# A nanobody against a conger eel CARD protein

The target is a CARD domain-containing protein from the conger eel, Conger conger, and the sequence used may be just one domain of it. The binding site has two parts, one running from R26 to the loop residues G31 and V32 and the other along a helical stretch, as described below.

Target sequence: MAQHFIDRHRTALIQRVCDVTAILDRLLECGVVTQSGYDEIQAGNTKQDKMRKLLSGPIHSGGEIAKDALLEILQAQEPFLVEDLKPHKG

Starting nanobody: QVQLQESGGGLVQAGGSLRLSCAGSGRTDNILWMAWFRQAPGKEREFVSSIFFSSGAIVYRDSVKGRFTIARDNAANAVYLQMNSLKPEDTAVYYCAALDAVTLEMYWGQGTQVTVSS

Co-folded model of the target and the binder:
Amino acid sequence: MAQHFIDRHRTALIQRVCDVTAILDRLLECGVVTQSGYDEIQAGNTKQDKMRKLLSGPIHSGGEIAKDALLEILQAQEPFLVEDLKPHKG
Amino acid sequence: QVQLQESGGGLVQAGGSLRLSCAGSGRTDNILWMAWFRQAPGKEREFVSSIFFSSGAIVYRDSVKGRFTIARDNAANAVYLQMNSLKPEDTAVYYCAALDAVTLEMYWGQGTQVTVSS
Repeated sequence: MAQHFIDRHRTALIQRVCDVTAILDRLLECGVVTQSGYDEIQAGNTKQDKMRKLLSGPIHSGGEIAKDALLEILQAQEPFLVEDLKPHKG
Repeated sequence: QVQLQESGGGLVQAGGSLRLSCAGSGRTDNILWMAWFRQAPGKEREFVSSIFFSSGAIVYRDSVKGRFTIARDNAANAVYLQMNSLKPEDTAVYYCAALDAVTLEMYWGQGTQVTVSS
């Protein structure tokens, strides 16, 4: 089976996502992340720590639905990062 | 601008069903997701269900899972919430919301009252 974009690019997302709080806000609003999950992730010391907590916690446990939601939010909020990570032939 | 109009609320006995509708108008071509929230008197507004427009991903609040079903009518720019096995604790004003994927602004409807009597 094909690997999900979120799984394939885990390391790049951890290192390169700029505004983790904005992404968390959107995930809380659409119900993917609970308030307690949001608070736990926001307690992380660095953007990278927050992304690791997000991906290993609610995104992992929420499966394909959570990964699809995160990708849609990333496409809206980090469009250049998402475009840069897509495969290109050229 | 996105304009949202809820309908379908009303009074129903416990165990009954209602179907809420939310019709979107205006600039609806950039909606990332639409969602239902509810607010009971004296309580904070709470998430009920959401549906993402590109992937079709659907999220439910745990307390409504298995009882409520969200669906989208792509042709009508509308979402629906089928509410079955209603309980008195489901009594609230139900709000439709939409997130614009470009501006990242959230738009809200006026709300529709749902009252579940025991």

Residues are numbered sequentially along each chain, with no antibody numbering scheme. The target offers helical R26, E29 and C30, the two loop residues, and helical I65, D68, A69, E72, I73, A76 and Q77. The nanobody meets them with its three binding loops, CDR1 to CDR3, and some framework.

All structures and changes in binding here are predictions, and none is measured. Each candidate carries mutations in the binder and is compared with the template, the best design so far.

## CDR2 and its neighbors

With I58K, the binder's predicted engagement with the target is preserved. Isoleucine and lysine at this CDR2 position both only graze target I65, so the new charge probably has little to act on. The starting design remains the template.

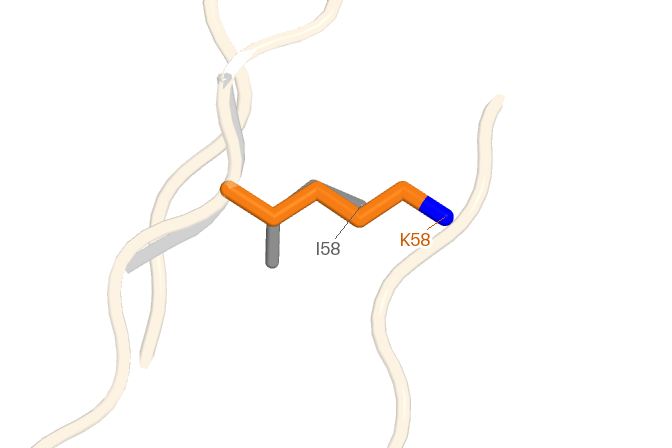
I58K, with no target residue near enough to draw; close-ups show old side chains in gray, new ones in orange and target residues in blue. In every panel, a dashed line is a polar contact in that particular model; a bond that most other predictions lack is treated as absent in the text.

Carrying S50A and F52V, the binder is expected to attach far less firmly. In the template, S50 hydrogen-bonds to the backbone of target C30, while the F52 ring lies against target C30, A69, E72 and I73. Alanine lacks the hydroxyl and valine is much smaller than the ring. No reliable bound structure emerges, and either loss could be responsible.

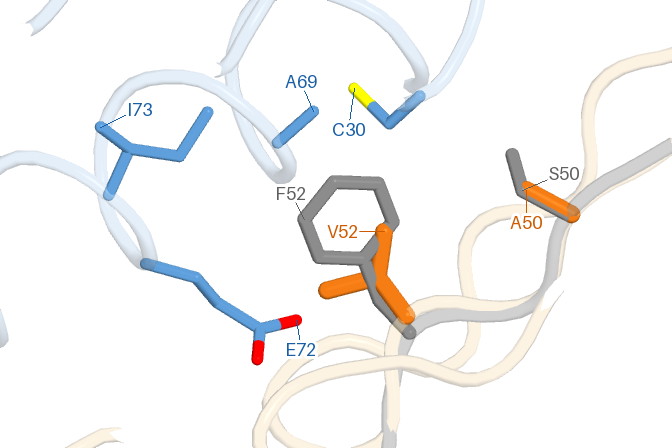
S50A and F52V overlaid on the earlier design's pose, with target C30, A69, E72 and I73.

For the binder with L32F and F52Y, predicted association is strongly disfavored relative to the template. L32 in CDR1 shares target E72 and I73 with F52. Enlarging both may crowd that patch, and tyrosine adds a polar group to it, but the candidate's placement is too uncertain to tell.

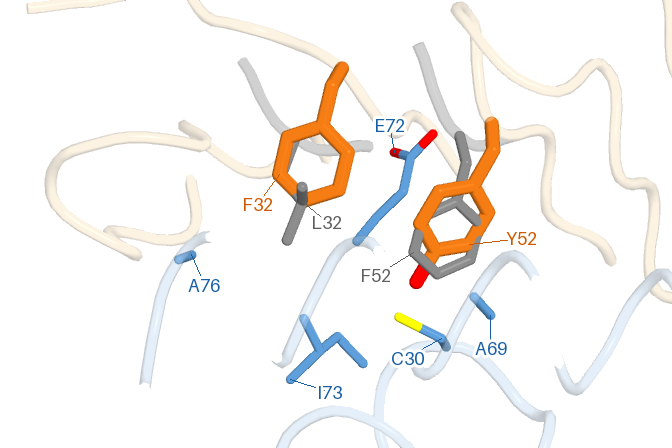
L32F and F52Y near target C30, A69, E72, I73 and A76.

With F53P, S55L and V59T, the binder likely ranks far below the template. Originally F53 skims target E72, S55 bonds to E72 through both backbone and side chain, and V59 rests on target G31. Proline restricts the loop, leucine removes a hydroxyl, and threonine adds one at a nonpolar contact. With no dependable pose, these effects cannot be separated.

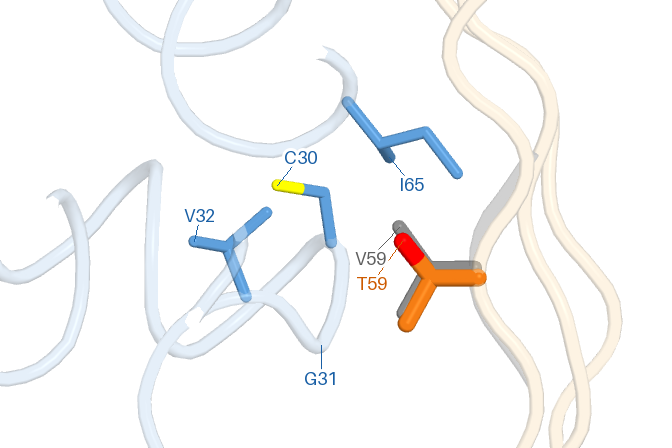
V59T overlaid on the earlier design's pose, with target C30, G31, V32 and I65.

Versus the template, the S54R variant is probably an equally good binder. Serine sits against target E72 and bonds to it through the backbone, whereas arginine only brushes E72 and Q75. A nearby acid does not guarantee a salt bridge, and the mutation is not kept.

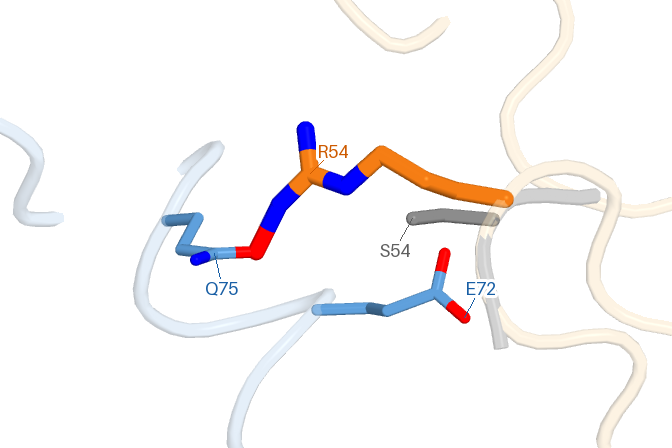
S54R beside target E72 and Q75.

With F52W, V59S and L99D introduced, predicted affinity falls sharply. The mutations enlarge the ring at target C30 and I73, put a hydroxyl where valine meets target G31, and replace the CDR3 leucine against target R26 with an acid. Aspartate might seem a natural partner for arginine, but no trustworthy complex is obtained to show such a pair.

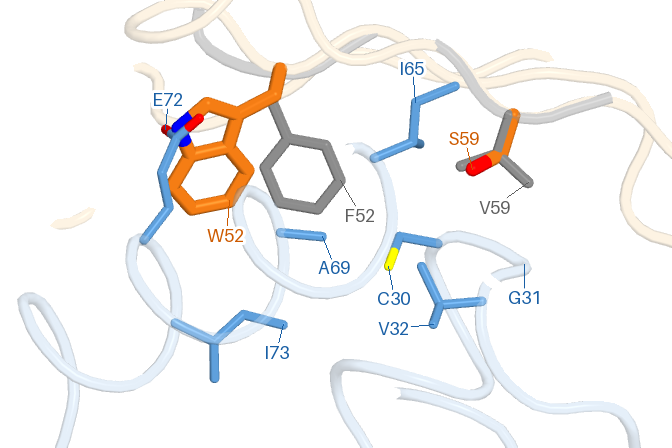
F52W and V59S overlaid on the earlier design's pose, with target residues including C30, G31, A69 and I73.

## The contacts around target E29 and E72

If the binder takes on W33Y, its engagement with the target will likely be enhanced. The CDR1 tryptophan lies against target E29 and C30. Tyrosine keeps the C30 contact and hydrogen-bonds to E29. Either that bond or a better fit of the smaller ring could explain the gain. This candidate becomes the template.

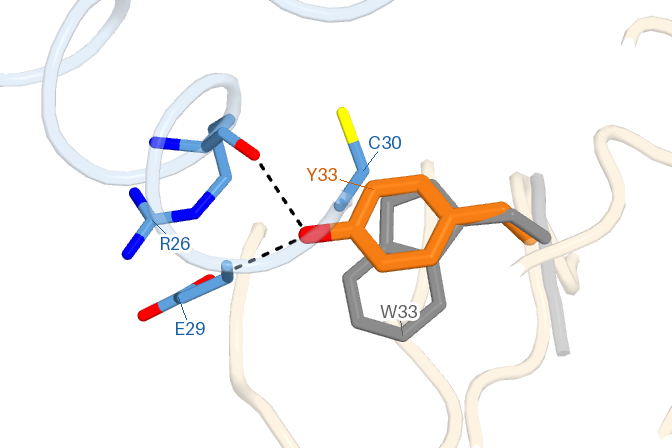
W33Y with target R26, E29 and C30.

Carrying A35M, F52V and V59L, the binder is predicted to hold the target far less firmly, and its position cannot be assigned with confidence. A35 has no steady target contact, and V59 touches target G31. Both grow while the F52 ring is removed. F52V recurs from an earlier large loss, which makes it a suspect without isolating it.

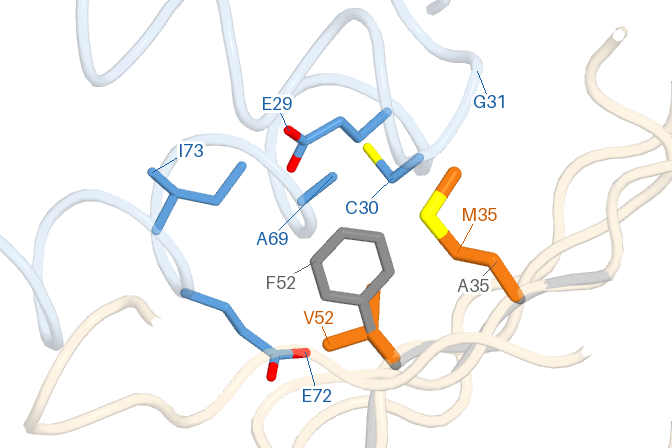
F52V and A35M overlaid on the earlier design's pose, with target residues including E29, C30, A69 and I73.

For the binder carrying S54G and I58K, computed association is favored over the template. Glycine gives up serine's side-chain contact with target E72 but keeps the backbone hydrogen bond, and residue 58 stays at the fringe of target I65. Since I58K alone was neutral in the starting design, glycine is the likelier contributor, perhaps by easing the loop's turn. Both mutations enter the template.

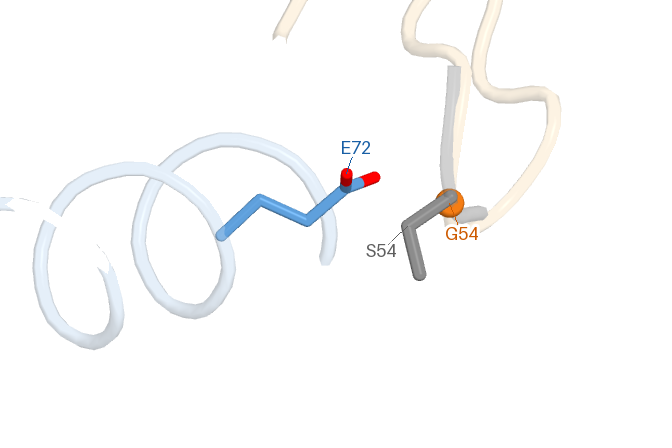
S54G beside target E72.

With F52L and G54Y, the binder likely ranks well below the template, a large loss. Leucine still reaches target A69 and E72 but loses C30 and I73. Tyrosine keeps the backbone bond to E72 and adds side-chain contact there. The pattern suggests that extra contact at 54 cannot replace a ring spanning both parts of the site.

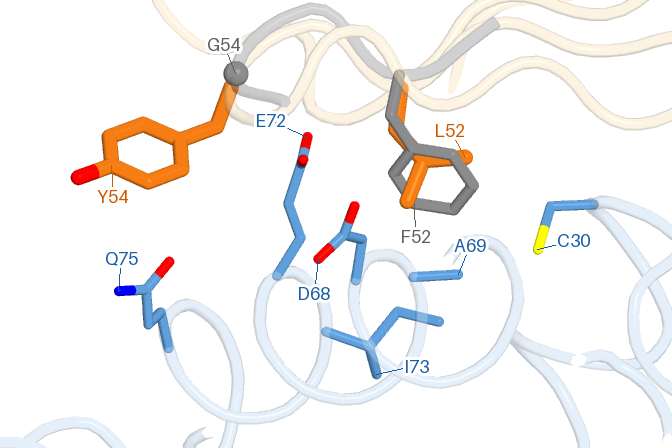
F52L and G54Y with target residues including C30, A69, E72 and I73.

## CDR3 and the edges of the site

Versus the template, the variant with K58I and A101V is probably a much weaker binder, and it yields no convincing pose. Template residues K58 and A101 only graze target I65 and A76, respectively. Earlier designs tolerate I58, so suspicion falls on the branched valine in CDR3, though the contacts do not explain so large a loss.

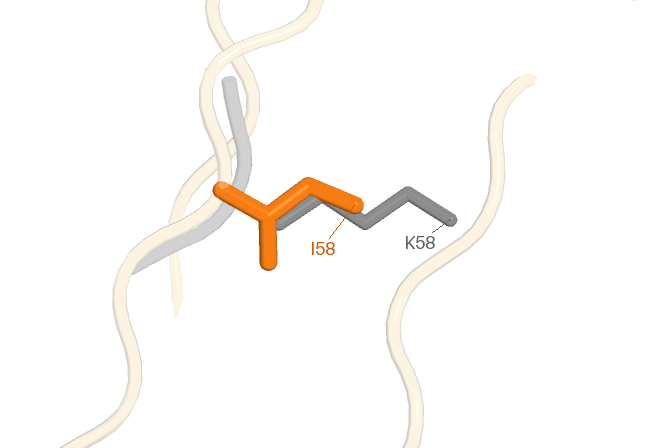
K58I overlaid on the earlier design's pose, with no target residue near enough to draw.

With V59L and L99F introduced, modelled affinity rises. The longer leucine at 59 leaves target G31 for V32 and I65, a nonpolar pair. Phenylalanine at 99 keeps the contact with target R26, and its flat ring may suit arginine well. Binder L104 also gains contact with target A76. Neither mutation can be credited alone, and both are carried forward.

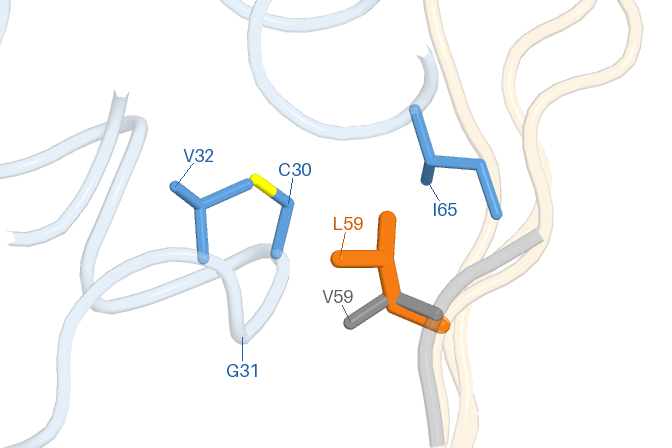
V59L with target C30, G31, V32 and I65.

If the binder takes on Y33F, K58I and L59V, its engagement will likely be enhanced. F33 loses the hydrogen bond to target E29 but lies against both E29 and C30. I58 remains marginal, and V59 returns from target V32 and I65 to G31. Evidently neither the tyrosine bond nor the longer leucine is essential, although the source of the gain is unresolved. This is the new template.

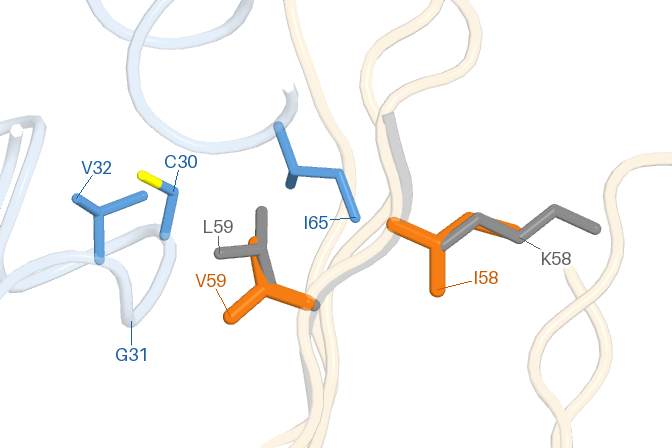
L59V and K58I with target C30, G31, V32 and I65.

Carrying A57S and F99W, the binder is expected to attach less firmly. Residue 57 skims target I65 and D68 as either alanine or serine. Tryptophan keeps target R26 and extends to A76 and Q77. The broader contact brings no net benefit in this pair, and the contacts do not reveal why.

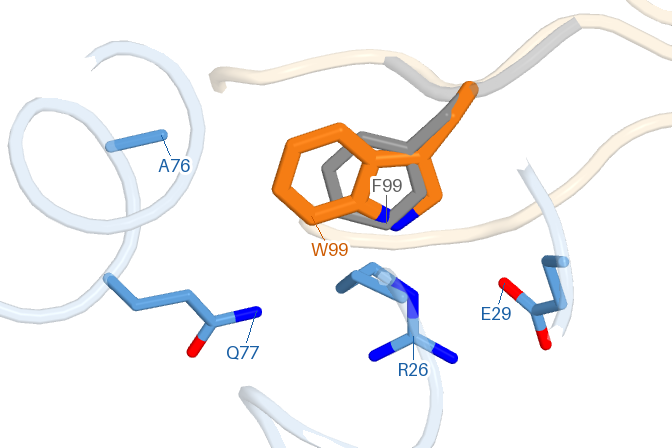
F99W with target R26, E29, A76 and Q77.

For the binder with G54T, I58E and F99L, predicted association is disfavored relative to the template. Threonine adds a side-chain hydrogen bond and closer contact with target E72, and binder L32 gains target A76. E58 remains peripheral, and L99 still meets target R26. Possible costs are a stiffer turn, the lost ring, and another acid near an acidic helix.

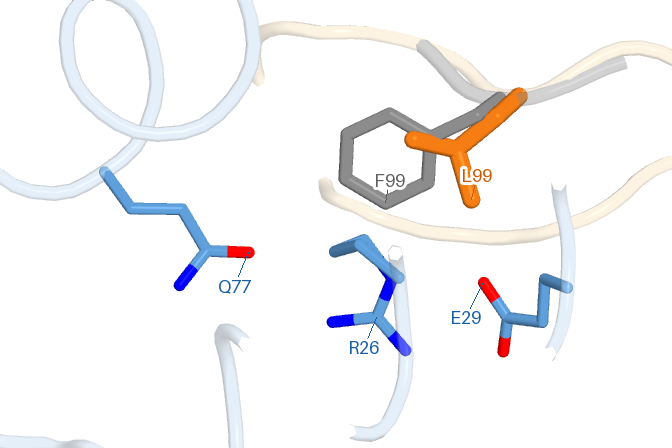
F99L with target R26, E29 and Q77.

## The helical face from target D68 to Q77

With S55H, I58K and L104W, the binder likely ranks far below the template. Histidine retains serine's contact with target D68 and both bonds to E72, and presses against E72 as well. Tryptophan adds target Q77 to A76, binder L32 also reaches A76, and K58 stays marginal. The contacts do not explain the drop, though the bulkier side chains may impose strain.

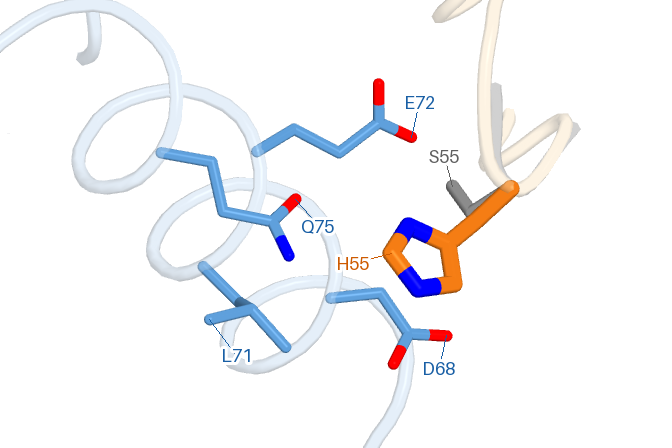
S55H with target D68, L71, E72 and Q75.

Versus the template, the variant with F52I and S55D is probably a far weaker binder. Isoleucine replaces the ring that bridges target C30 and I73, and aspartate puts negative charge where serine meets target D68 and E72. Poor filling and charge repulsion are both plausible, but there is no reliable structure to check.

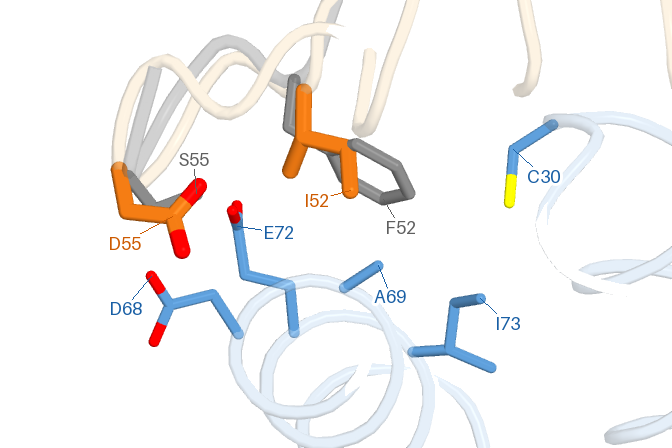
F52I and S55D overlaid on the earlier design's pose, with target C30, D68, A69, E72 and I73.

With L32G and F53Y introduced, predicted affinity holds steady. Glycine gives up leucine's contact with target I73 and only brushes E72, while residue 53 stays at the edge of E72. Binder F99 gains target A76, which may compensate. L32 thus appears dispensable in this setting, and the template is unchanged.

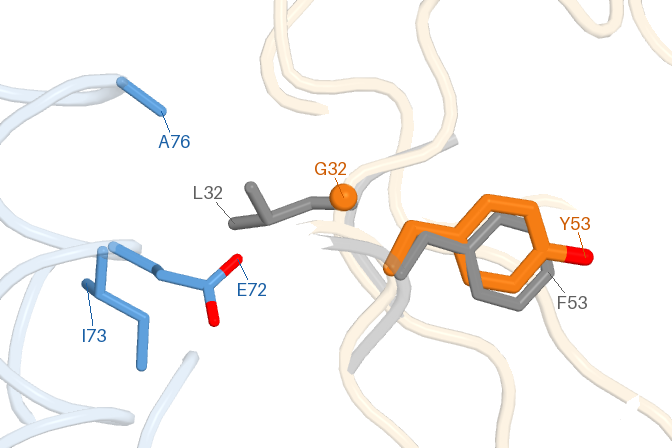
L32G and F53Y with target E72, I73 and A76.

If the binder takes on F52W, its engagement will likely be severely impaired. Tryptophan touches the same target residues as phenylalanine: C30, A69, E72 and I73. However, binder L32 loses target I73, and G54 loses its backbone bond to E72. Because this mutation stands alone, the loss belongs to it, and the larger ring probably displaces its neighbors.

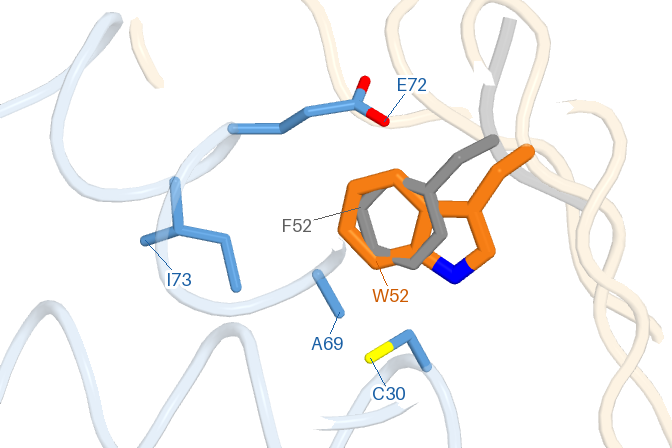
F52W with target C30, A69, E72 and I73.

## What this target wants from a binder

The best design is the template produced by Y33F, K58I and L59V. It differs from the start by W33F, S54G and L99F, has a confidently modelled interface, and is predicted to bind far better.

Final nanobody: QVQLQESGGGLVQAGGSLRLSCAGSGRTDNILFMAWFRQAPGKEREFVSSIFFGSGAIVYRDSVKGRFTIARDNAANAVYLQMNSLKPEDTAVYYCAAFDAVTLEMYWGQGTQVTVSS

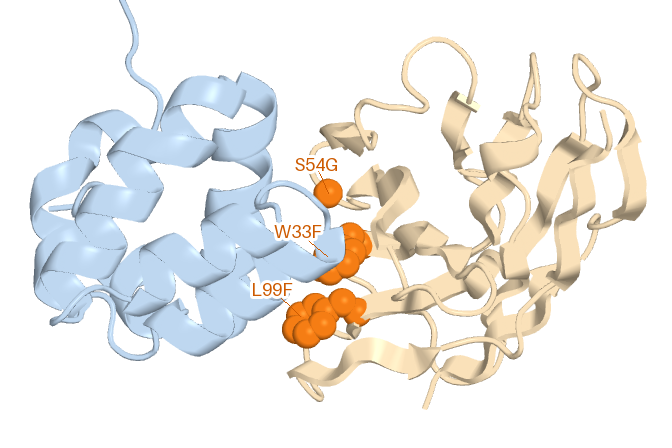
The final complex, with the target in pale blue, the binder in pale orange and side chains that differ from the start as orange spheres.

The predictions favor phenylalanine at binder position 52, spanning target C30, A69, E72 and I73. Every candidate that replaces it fares far worse, which suggests a close fit, although only tryptophan is tested alone. Around target E29 and C30, they favor a single aromatic ring at 33 and retain S50 with its bond to the C30 backbone. Binder F37, F47, V59 and M106 complete the contact from target E29 to G31.

At target D68 and E72, the favored arrangement is small residues that hydrogen-bond, with glycine at 54 and serine at 55. In CDR3 it is phenylalanine at 99 against target R26 and leucine at 104 against target A76. These preferences rest largely on combined mutations. Position 58 accepts isoleucine or lysine, and 32 and 53 appear to allow some change.

The predictions argue against resizing residue 52 and, less directly, against acids facing target D68 and E72 or extra bulk at 55, 101 and 104. They favor a close fit around target C30 and E72 over simply adding contacts.